Designing a minibinder against a cupin type-1 domain-containing protein from Pseudomonadota

Target sequence: MYNDSKHGFDVAQTEYEAFMLEPHDWVPNNRKLPVVIYRRALMPASGDLAAAFEILFERNAWPPQWRDGIFDYHHFHATAHEILGVTDGSAQVIVGGPGGRVVTLCAGDALLLPAGTGHCLQSFARHFQVVAGYPEGQQWDIRREALTPDELASMEALPFPSLDPIDGKHGPLVEHWLHAA

Starting binder: VNNDEEEEELEEEYENLMQKARFIRRELMSAFARSRKSKKGGDDDDDDVSEELFKEFRKAQEELREARKKLEEYQ

A model of the two together, with the target as the first chain:
């Protein structure tokens, strides 16, 4: 009775927002690559969200590295791009450095941060946990100071997978990072 | 053959490695905080600790990758 075909008819993309950030004082942000917020990338009732995000990130070439919260001071990573999947709870996160954009994240959402993007936990309800993934071969750092010109150039030259960490071949990374010219 | 027990053992090992990675990450962040506050003297000891912690973190990530592969192959 019901045809549950997925070929060619219903390649659903996750609802998302993408936005560019300008450099802000010591926080470089990324002048070439937008931040992406995925809404309900995984359904919260789908069981173990942490395991589900880890399988998804690994499959899309963003191997997961840890489960924890977001630190409550402004920082960025100069040597790696980052995908965060929200596995539990909800929080408000400041993106872009001090005085930046406040983003509300709930379980099942995800946040794609190009290298250089400032972020800081502002508040959370009772619990907040994320899984973090990074492109294969990239090693994150912790920066809380302006980059030198050489460091900035290296950061802006960082490669990234051709697969979106959430939607694979058809996600916003493909549209907004690969085709960012 | 006790396939359920073997899978449970592999899942436990994966979880333990995740907790280890979380611990090392928190130690790295503490080391970065101390390094910034103590930089006035020009001492490089905190930089050496951070490099060793990053080496340990990379090793933990390699172990996680191997544990993930074992779980996938088990199914």
């Amino acid at each position: 009775m019901y045809n549950d075909s997925k070929h060619g008819f219903d390649v659903a993309q996750t609802e998302y927002e993408a936005f560019m950030l300008e450099p802000h004082d010591w926080v470089p942000n990324n002048r070439k690559l937008p931040v992406v917020i995925y809404r309900r990338a995984l359904m919260p009732a789908s069981g173990d969200l942490a395991a589900a995000f880890e399988i998804l990130f690994e499959r899309n070439a963003w191997p997961p590295q840890w489960r924890d919260g977001i630190f409550d001071y402004h920082h960025f990573h100069a040597t790696a791009h980052e995908i965060l999947g929200v596995t539990d709870g909800s929080a408000q996160v400041i993106v872009g450095g001090p005085g930046g954009r406040v983003v509300t994240l709930c379980a099942g959402d995800a946040l794609l941060l190009p290298a250089g993007t400032g972020h800081c936990l502002q508040s959370f309800a009772r619990h907040f946990q994320v899984v973090a993934g990074y492109p294969e071969g990239q090693q994150w750092d912790i920066r809380r100071e302006a980059l030198t010109p050489d460091e900035l150039a290296s950061m802006e030259a960082l490669p990234f997978p051709s697969l979106d960490p959430i939607d694979g071949k058809h996600g916003p990374l493909v549209e907004h990072w690969l085709h960012a010219a | 053959v006790n396939n359920d027990e073997e899978e449970e053992e592999l899942e436990e090992e994966y979880e333990n490695l995740m907790q280890k990675a979380r611990f090392i990450r928190r130690e790295l962040m503490s080391a970065f905080a101390r390094s910034r506050k103590s930089k006035k003297g020009g001492d490089d000891d905190d930089d050496d600790v951070s490099e060793e912690l990053f080496k340990e973190f990379r090793k933990a990530q390699e172990e996680l990758r191997e544990a993930r592969k074992k779980l996938e192959e088990y199914q």

All structures and binding outcomes described here are computed predictions, not measurements.

1. What does R22→K/F54→P do to the starting binder? Predicted affinity is about unchanged, so the starting design stays. The binder adopts a different pose: in its first helix, K22 loses arginine's salt bridge to target D68, and in its second, P54 touches target I142 where phenylalanine met Q139 and W140. With the pose altered, this says little about either position alone.

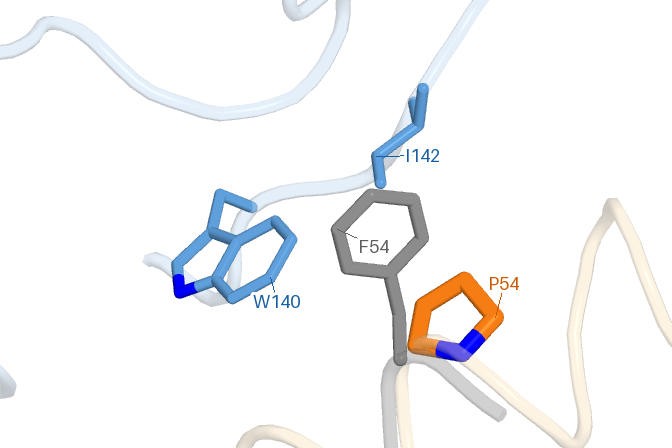
F54→P near target W140 and I142, with the old binder laid onto the new pose and, as in all close-ups, the old side chain gray, the new one orange and target residues blue. Dashes in these pictures mark polar contacts in a single prediction; the text counts only contacts that most of the models share.

2. How does M18→N/A33→I fare? The modelled interface improves greatly, making this the best design so far. In the first helix, N18 keeps methionine's contact with target R67 but leaves W66, while I33 reaches target Y73, which alanine did not. Binder R22 also gains a hydrogen bond to the target's R67 backbone. Added hydrophobic packing may help, though the two substitutions cannot be separated.

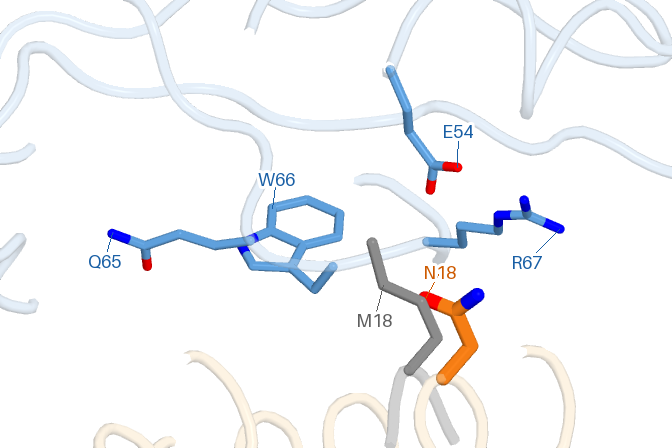
M18→N beside target E54, Q65, W66 and R67.

3. What follows from adding F32→M/Q75→H? The modelled interface holds about level, and neither substitution is kept. Methionine preserves phenylalanine's packing on target I142 and adds D141, but binder M29 loses target Y73. At the binder's tail, histidine gives up a marginal contact with target I55.

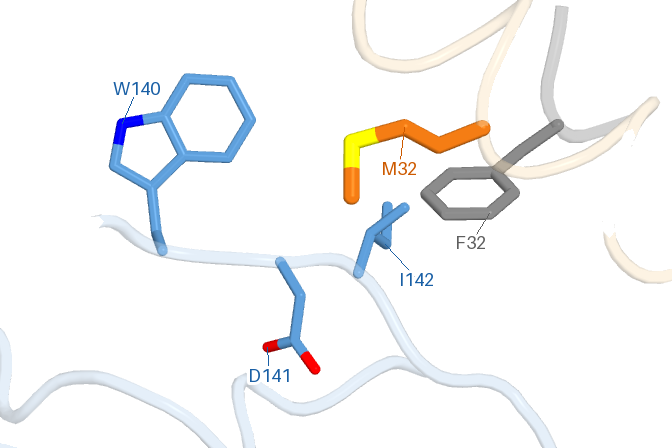
F32→M beside target W140, D141 and I142.

4. What is the effect of R25→M/F57→P? The pair is expected to reduce affinity sharply, and no reliable pose emerges. In the best design so far, binder R25 lies against target W66, F71 and W140, forms a salt bridge with D68 and hydrogen-bonds to the G69 backbone. Methionine cannot supply those polar bonds. Proline removes the ring that met target Q65, W66 and W140, and may also distort the second helix.

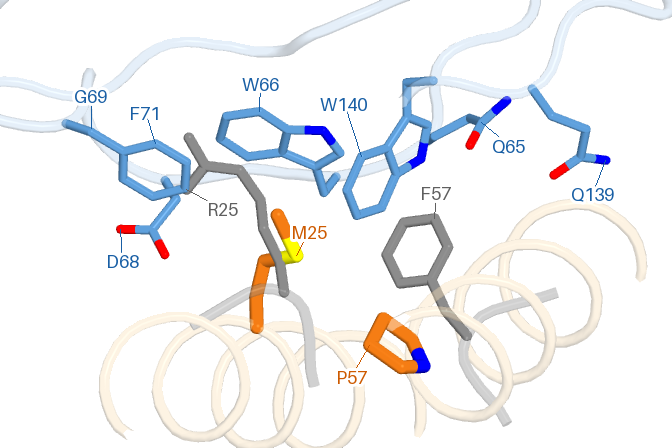
R25→M/F57→P among target Q65, W66, D68, G69, F71, Q139 and W140.

5. And R22→H/F57→Y? The modelled interface deteriorates severely, leaving the binder's placement uncertain. Histidine is shorter than arginine and mostly neutral, so it may miss the target's R67 backbone and D68. Tyrosine keeps the ring at binder position 57 but adds a hydroxyl that may fit poorly near target W66 and W140. Either could be responsible.

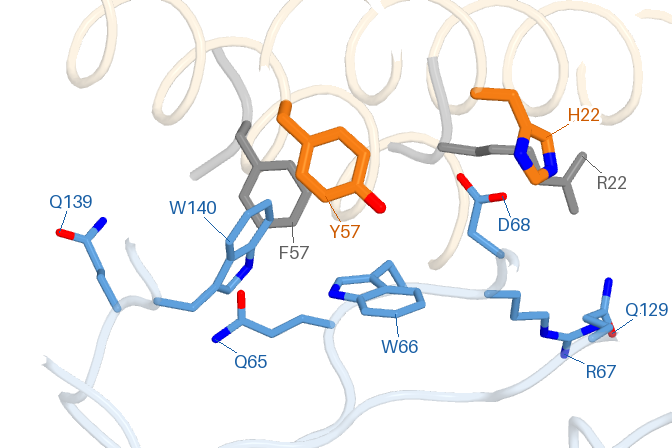
F57→Y/R22→H with target Q65, W66, R67, D68, Q129, Q139 and W140.

6. Where does E15→W/F32→L/L64→Y lead? Predicted affinity falls steeply, with no dependable pose. Tryptophan cannot form the salt bridge that binder E15 made with target R67. Leucine shrinks the side chain on target I142, and tyrosine enlarges one that only grazed target Q65. The contacts do not single out a cause.

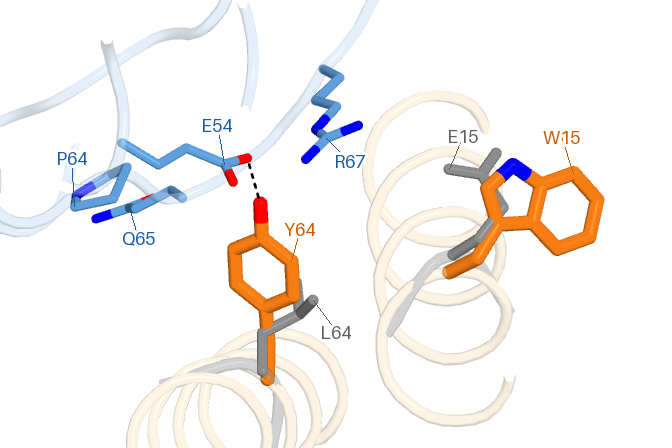
L64→Y/E15→W near target E54, P64, Q65 and R67.

7. What happens with R25→F/L28→V? The modelled interface deteriorates greatly and the binder settles in another pose. F25 now lies on target A51 and A52, and V28 on target I55 instead of W140. Like methionine earlier, phenylalanine lacks arginine's bonds to target D68 and G69, which suggests that hydrophobic bulk alone cannot anchor this position.

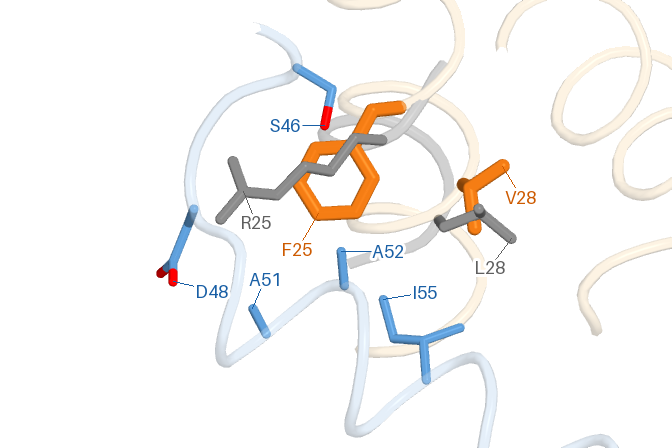
R25→F/L28→V near target S46, D48, A51, A52 and I55, with the old binder laid onto the new pose.

8. How does F32→E/L64→F/K69→F compare? This variant is expected to enhance affinity and becomes the best design so far. Binder E32 retains target I142 and adds R144, though it sits near the like-charged E145. In the second helix, F64 rests on target Q65, which leucine only brushed, and F69 meets target E58, where lysine had no stable contact. Binder N18 gains a hydrogen bond to the target's R67 backbone as binder E15 loses its salt bridge. The broader packing may outweigh that loss.

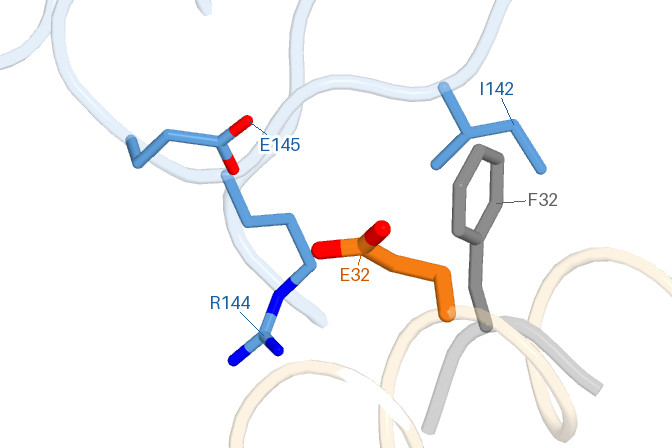
F32→E beside target I142, R144 and E145.

9. What comes of R22→A/I33→F/R68→N? A large drop in affinity is predicted, and the model cannot place the binder confidently. Two binder salt bridges become impossible, R22 with target D68 and R68 with target E58, while a larger ring replaces the isoleucine on target Y73. Losing positive charge opposite these acidic residues is a plausible cause.

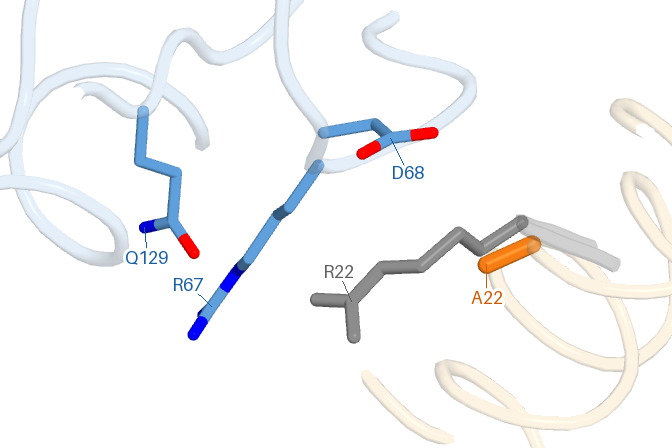
R22→A near target R67, D68 and Q129, with the variant laid onto the earlier design's pose.

10. What about R22→Q/R36→V? The modelled interface deteriorates drastically, with no convincing pose. Glutamine can hydrogen-bond but has no charge to pair with target D68. Valine can reproduce neither binder R36's salt bridge to target E145 nor its hydrogen bond to the R144 backbone. Their separate costs are unknown.

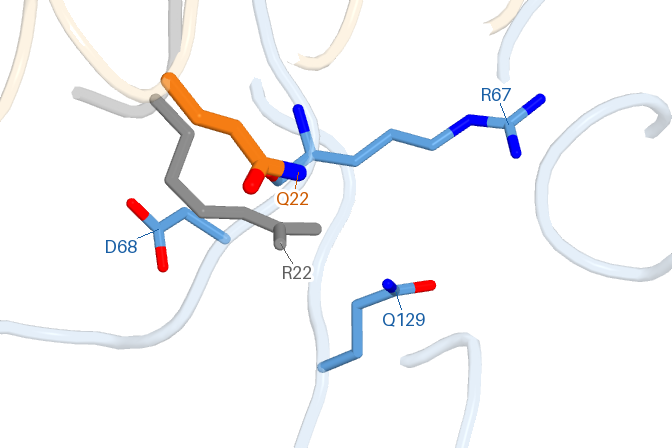
R22→Q beside target R67, D68 and Q129.

11. How does the binder respond to E32→T/R36→H? Little change in affinity is expected, and the best design so far stands. Threonine keeps target I142, loses R144 and removes the charge clash with E145. Histidine only skims target R144 and E145, while binder I33 picks up R144. The salt bridge from binder R36 thus seems dispensable, at least alongside T32.

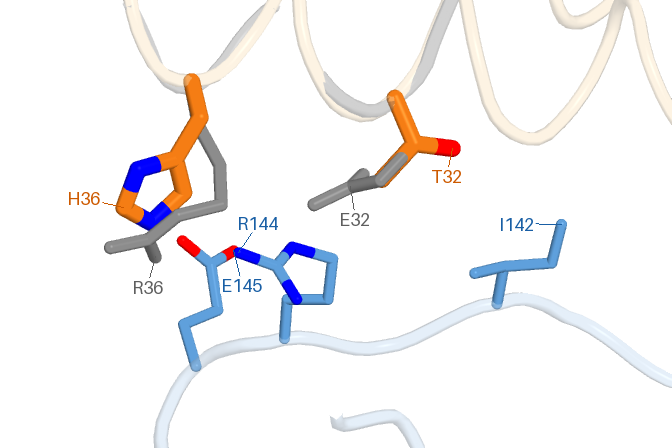
E32→T/R36→H beside target I142, R144 and E145.

12. What does F64→P/R68→Q/E72→R bring to the second helix? It is expected to reduce affinity greatly, and no pose is trustworthy. Proline removes the ring on target Q65 and may kink the helix. Glutamine lacks the charge that binder R68 offered target E58, and R72 replaces a residue that hardly touched target I55. Disturbed shape, the lost ion pair or both could be involved.

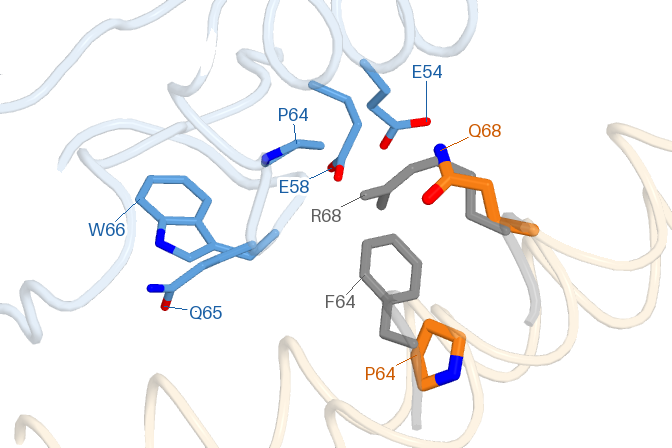
R68→Q/F64→P near target E54, E58, P64, Q65 and W66.

13. How does A21→Q/E32→K/R36→S turn out? Again the modelled interface deteriorates severely and the pose is unresolved. Glutamine may crowd target Q65, which alanine just touched. Lysine could repel target R144, although E145 is also close, and serine is probably too short to reach either. These explanations remain tentative.

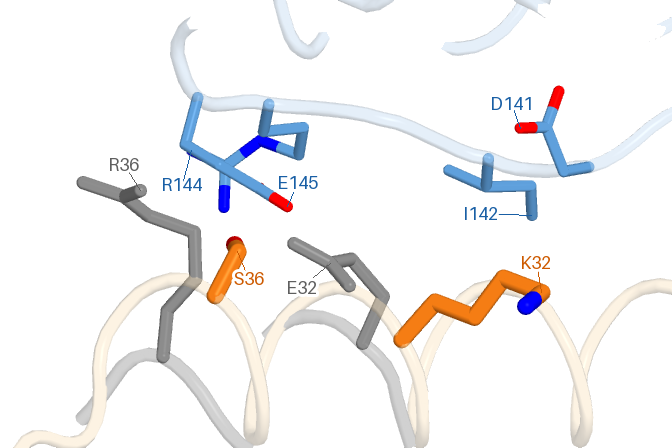
E32→K/R36→S near target D141, I142, R144 and E145, with the variant laid onto the earlier design's pose.

14. What results from Y14→E/Q61→A? The modelled interface improves, and both substitutions join the best design so far. Binder E14 trades tyrosine's packing and its hydrogen bond to target E54 for a salt bridge with target R67, a likely benefit. The smaller A61 still touches target Q65. Binder F64 shifts from target Q65 to R67, and binder N18 loses its backbone hydrogen bond. New hydrogen bonds link binder R22 to target Q129 and binder R68 to the target's P64 backbone.

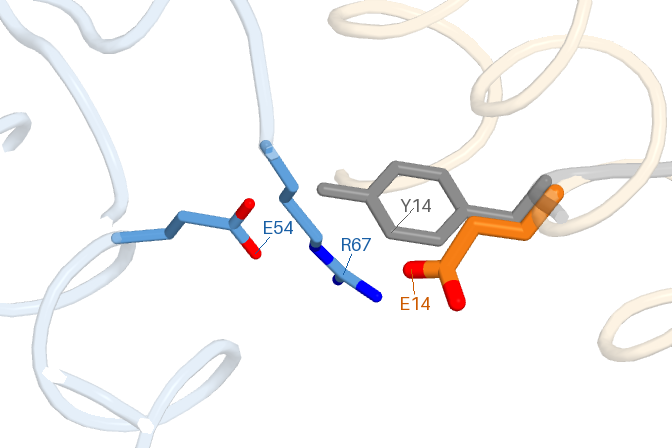
Y14→E beside target E54 and R67.

15. What does E27→R/K37→A/E72→V change? Predicted affinity drops markedly. Binder positions 27 and 37 have no stable target contact before or after, and valine touches target I55 as glutamate did. Farther away, binder M29 loses target H75 and R144, and binder E32 also loses R144. Contacts at the substituted positions do not explain the decline.

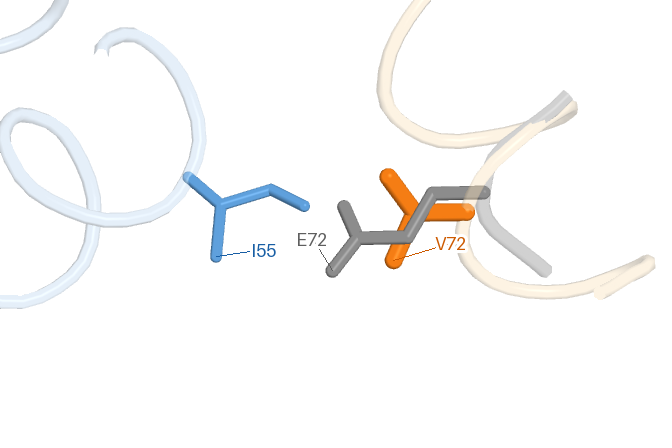
E72→V beside target I55.

16. What is the outcome of E14→F/L28→Q? A large reduction in affinity is expected. Phenylalanine touches target R67 but cannot form glutamate's salt bridge. Glutamine leaves target W140, where leucine packed, and only brushes I142. The contacts that binder R22, F64 and R68 gained in variant 14 also disappear. Both charge pairing and hydrophobic cover probably suffer.

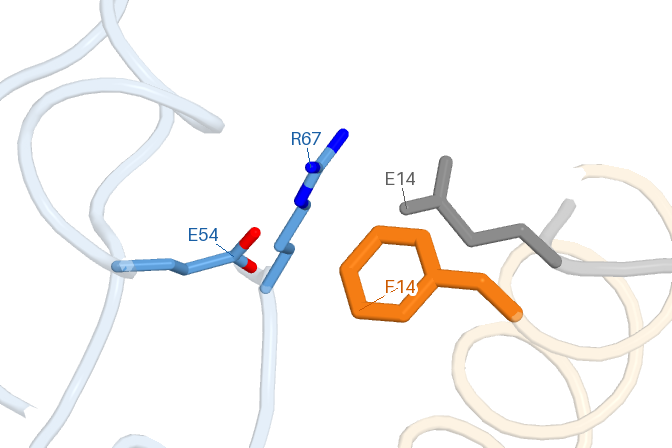
E14→F beside target E54 and R67.

The best design overall is variant 14, which carries Y14→E/M18→N/F32→E/A33→I/Q61→A/L64→F/K69→F. Its modelled interface is confidently placed and greatly improved over the start.

Final binder: VNNDEEEEELEEEEENLNQKARFIRRELMSAEIRSRKSKKGGDDDDDDVSEELFKEFRKAAEEFREARFKLEEYQ

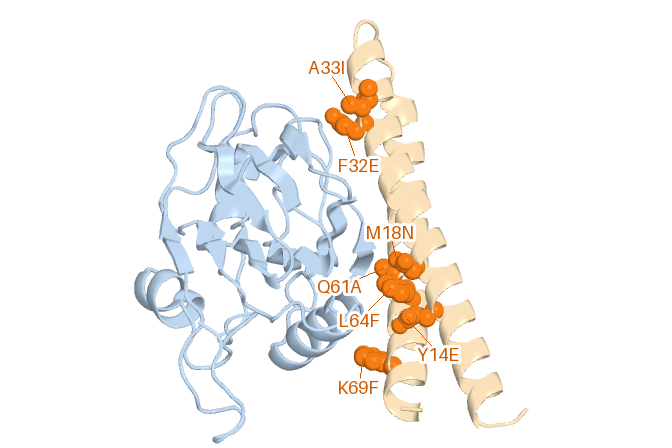
The final complex, with the target pale blue, the binder pale orange and side chains that differ from the start as orange spheres.

What does this target want from a binder? Because substitutions always came in groups, each preference is an inference. The predictions favor a hydrophobic core: binder L28, F54 and F57 on target W140, M29 on F71, Y73 and I142, and I33 on Y73. At binder position 25 they favor arginine, which both packs against target aromatics and bonds to D68 and G69.

Around that core, the predictions favor complementary charges, with binder R22 and R26 near target D68, binder R65 and R68 near target E58, and binder E14 opposite target R67. Phenylalanines at binder positions 64 and 69 extend the packing, while position 32 accepts several kinds of side chain on target I142.

The predictions argue against removing the positive charge at binder positions 22, 25 or 68, shortening or polarizing L28, and putting proline at 57 or 64. Even substitutions that leave their own target contacts unchanged can accompany a large predicted loss.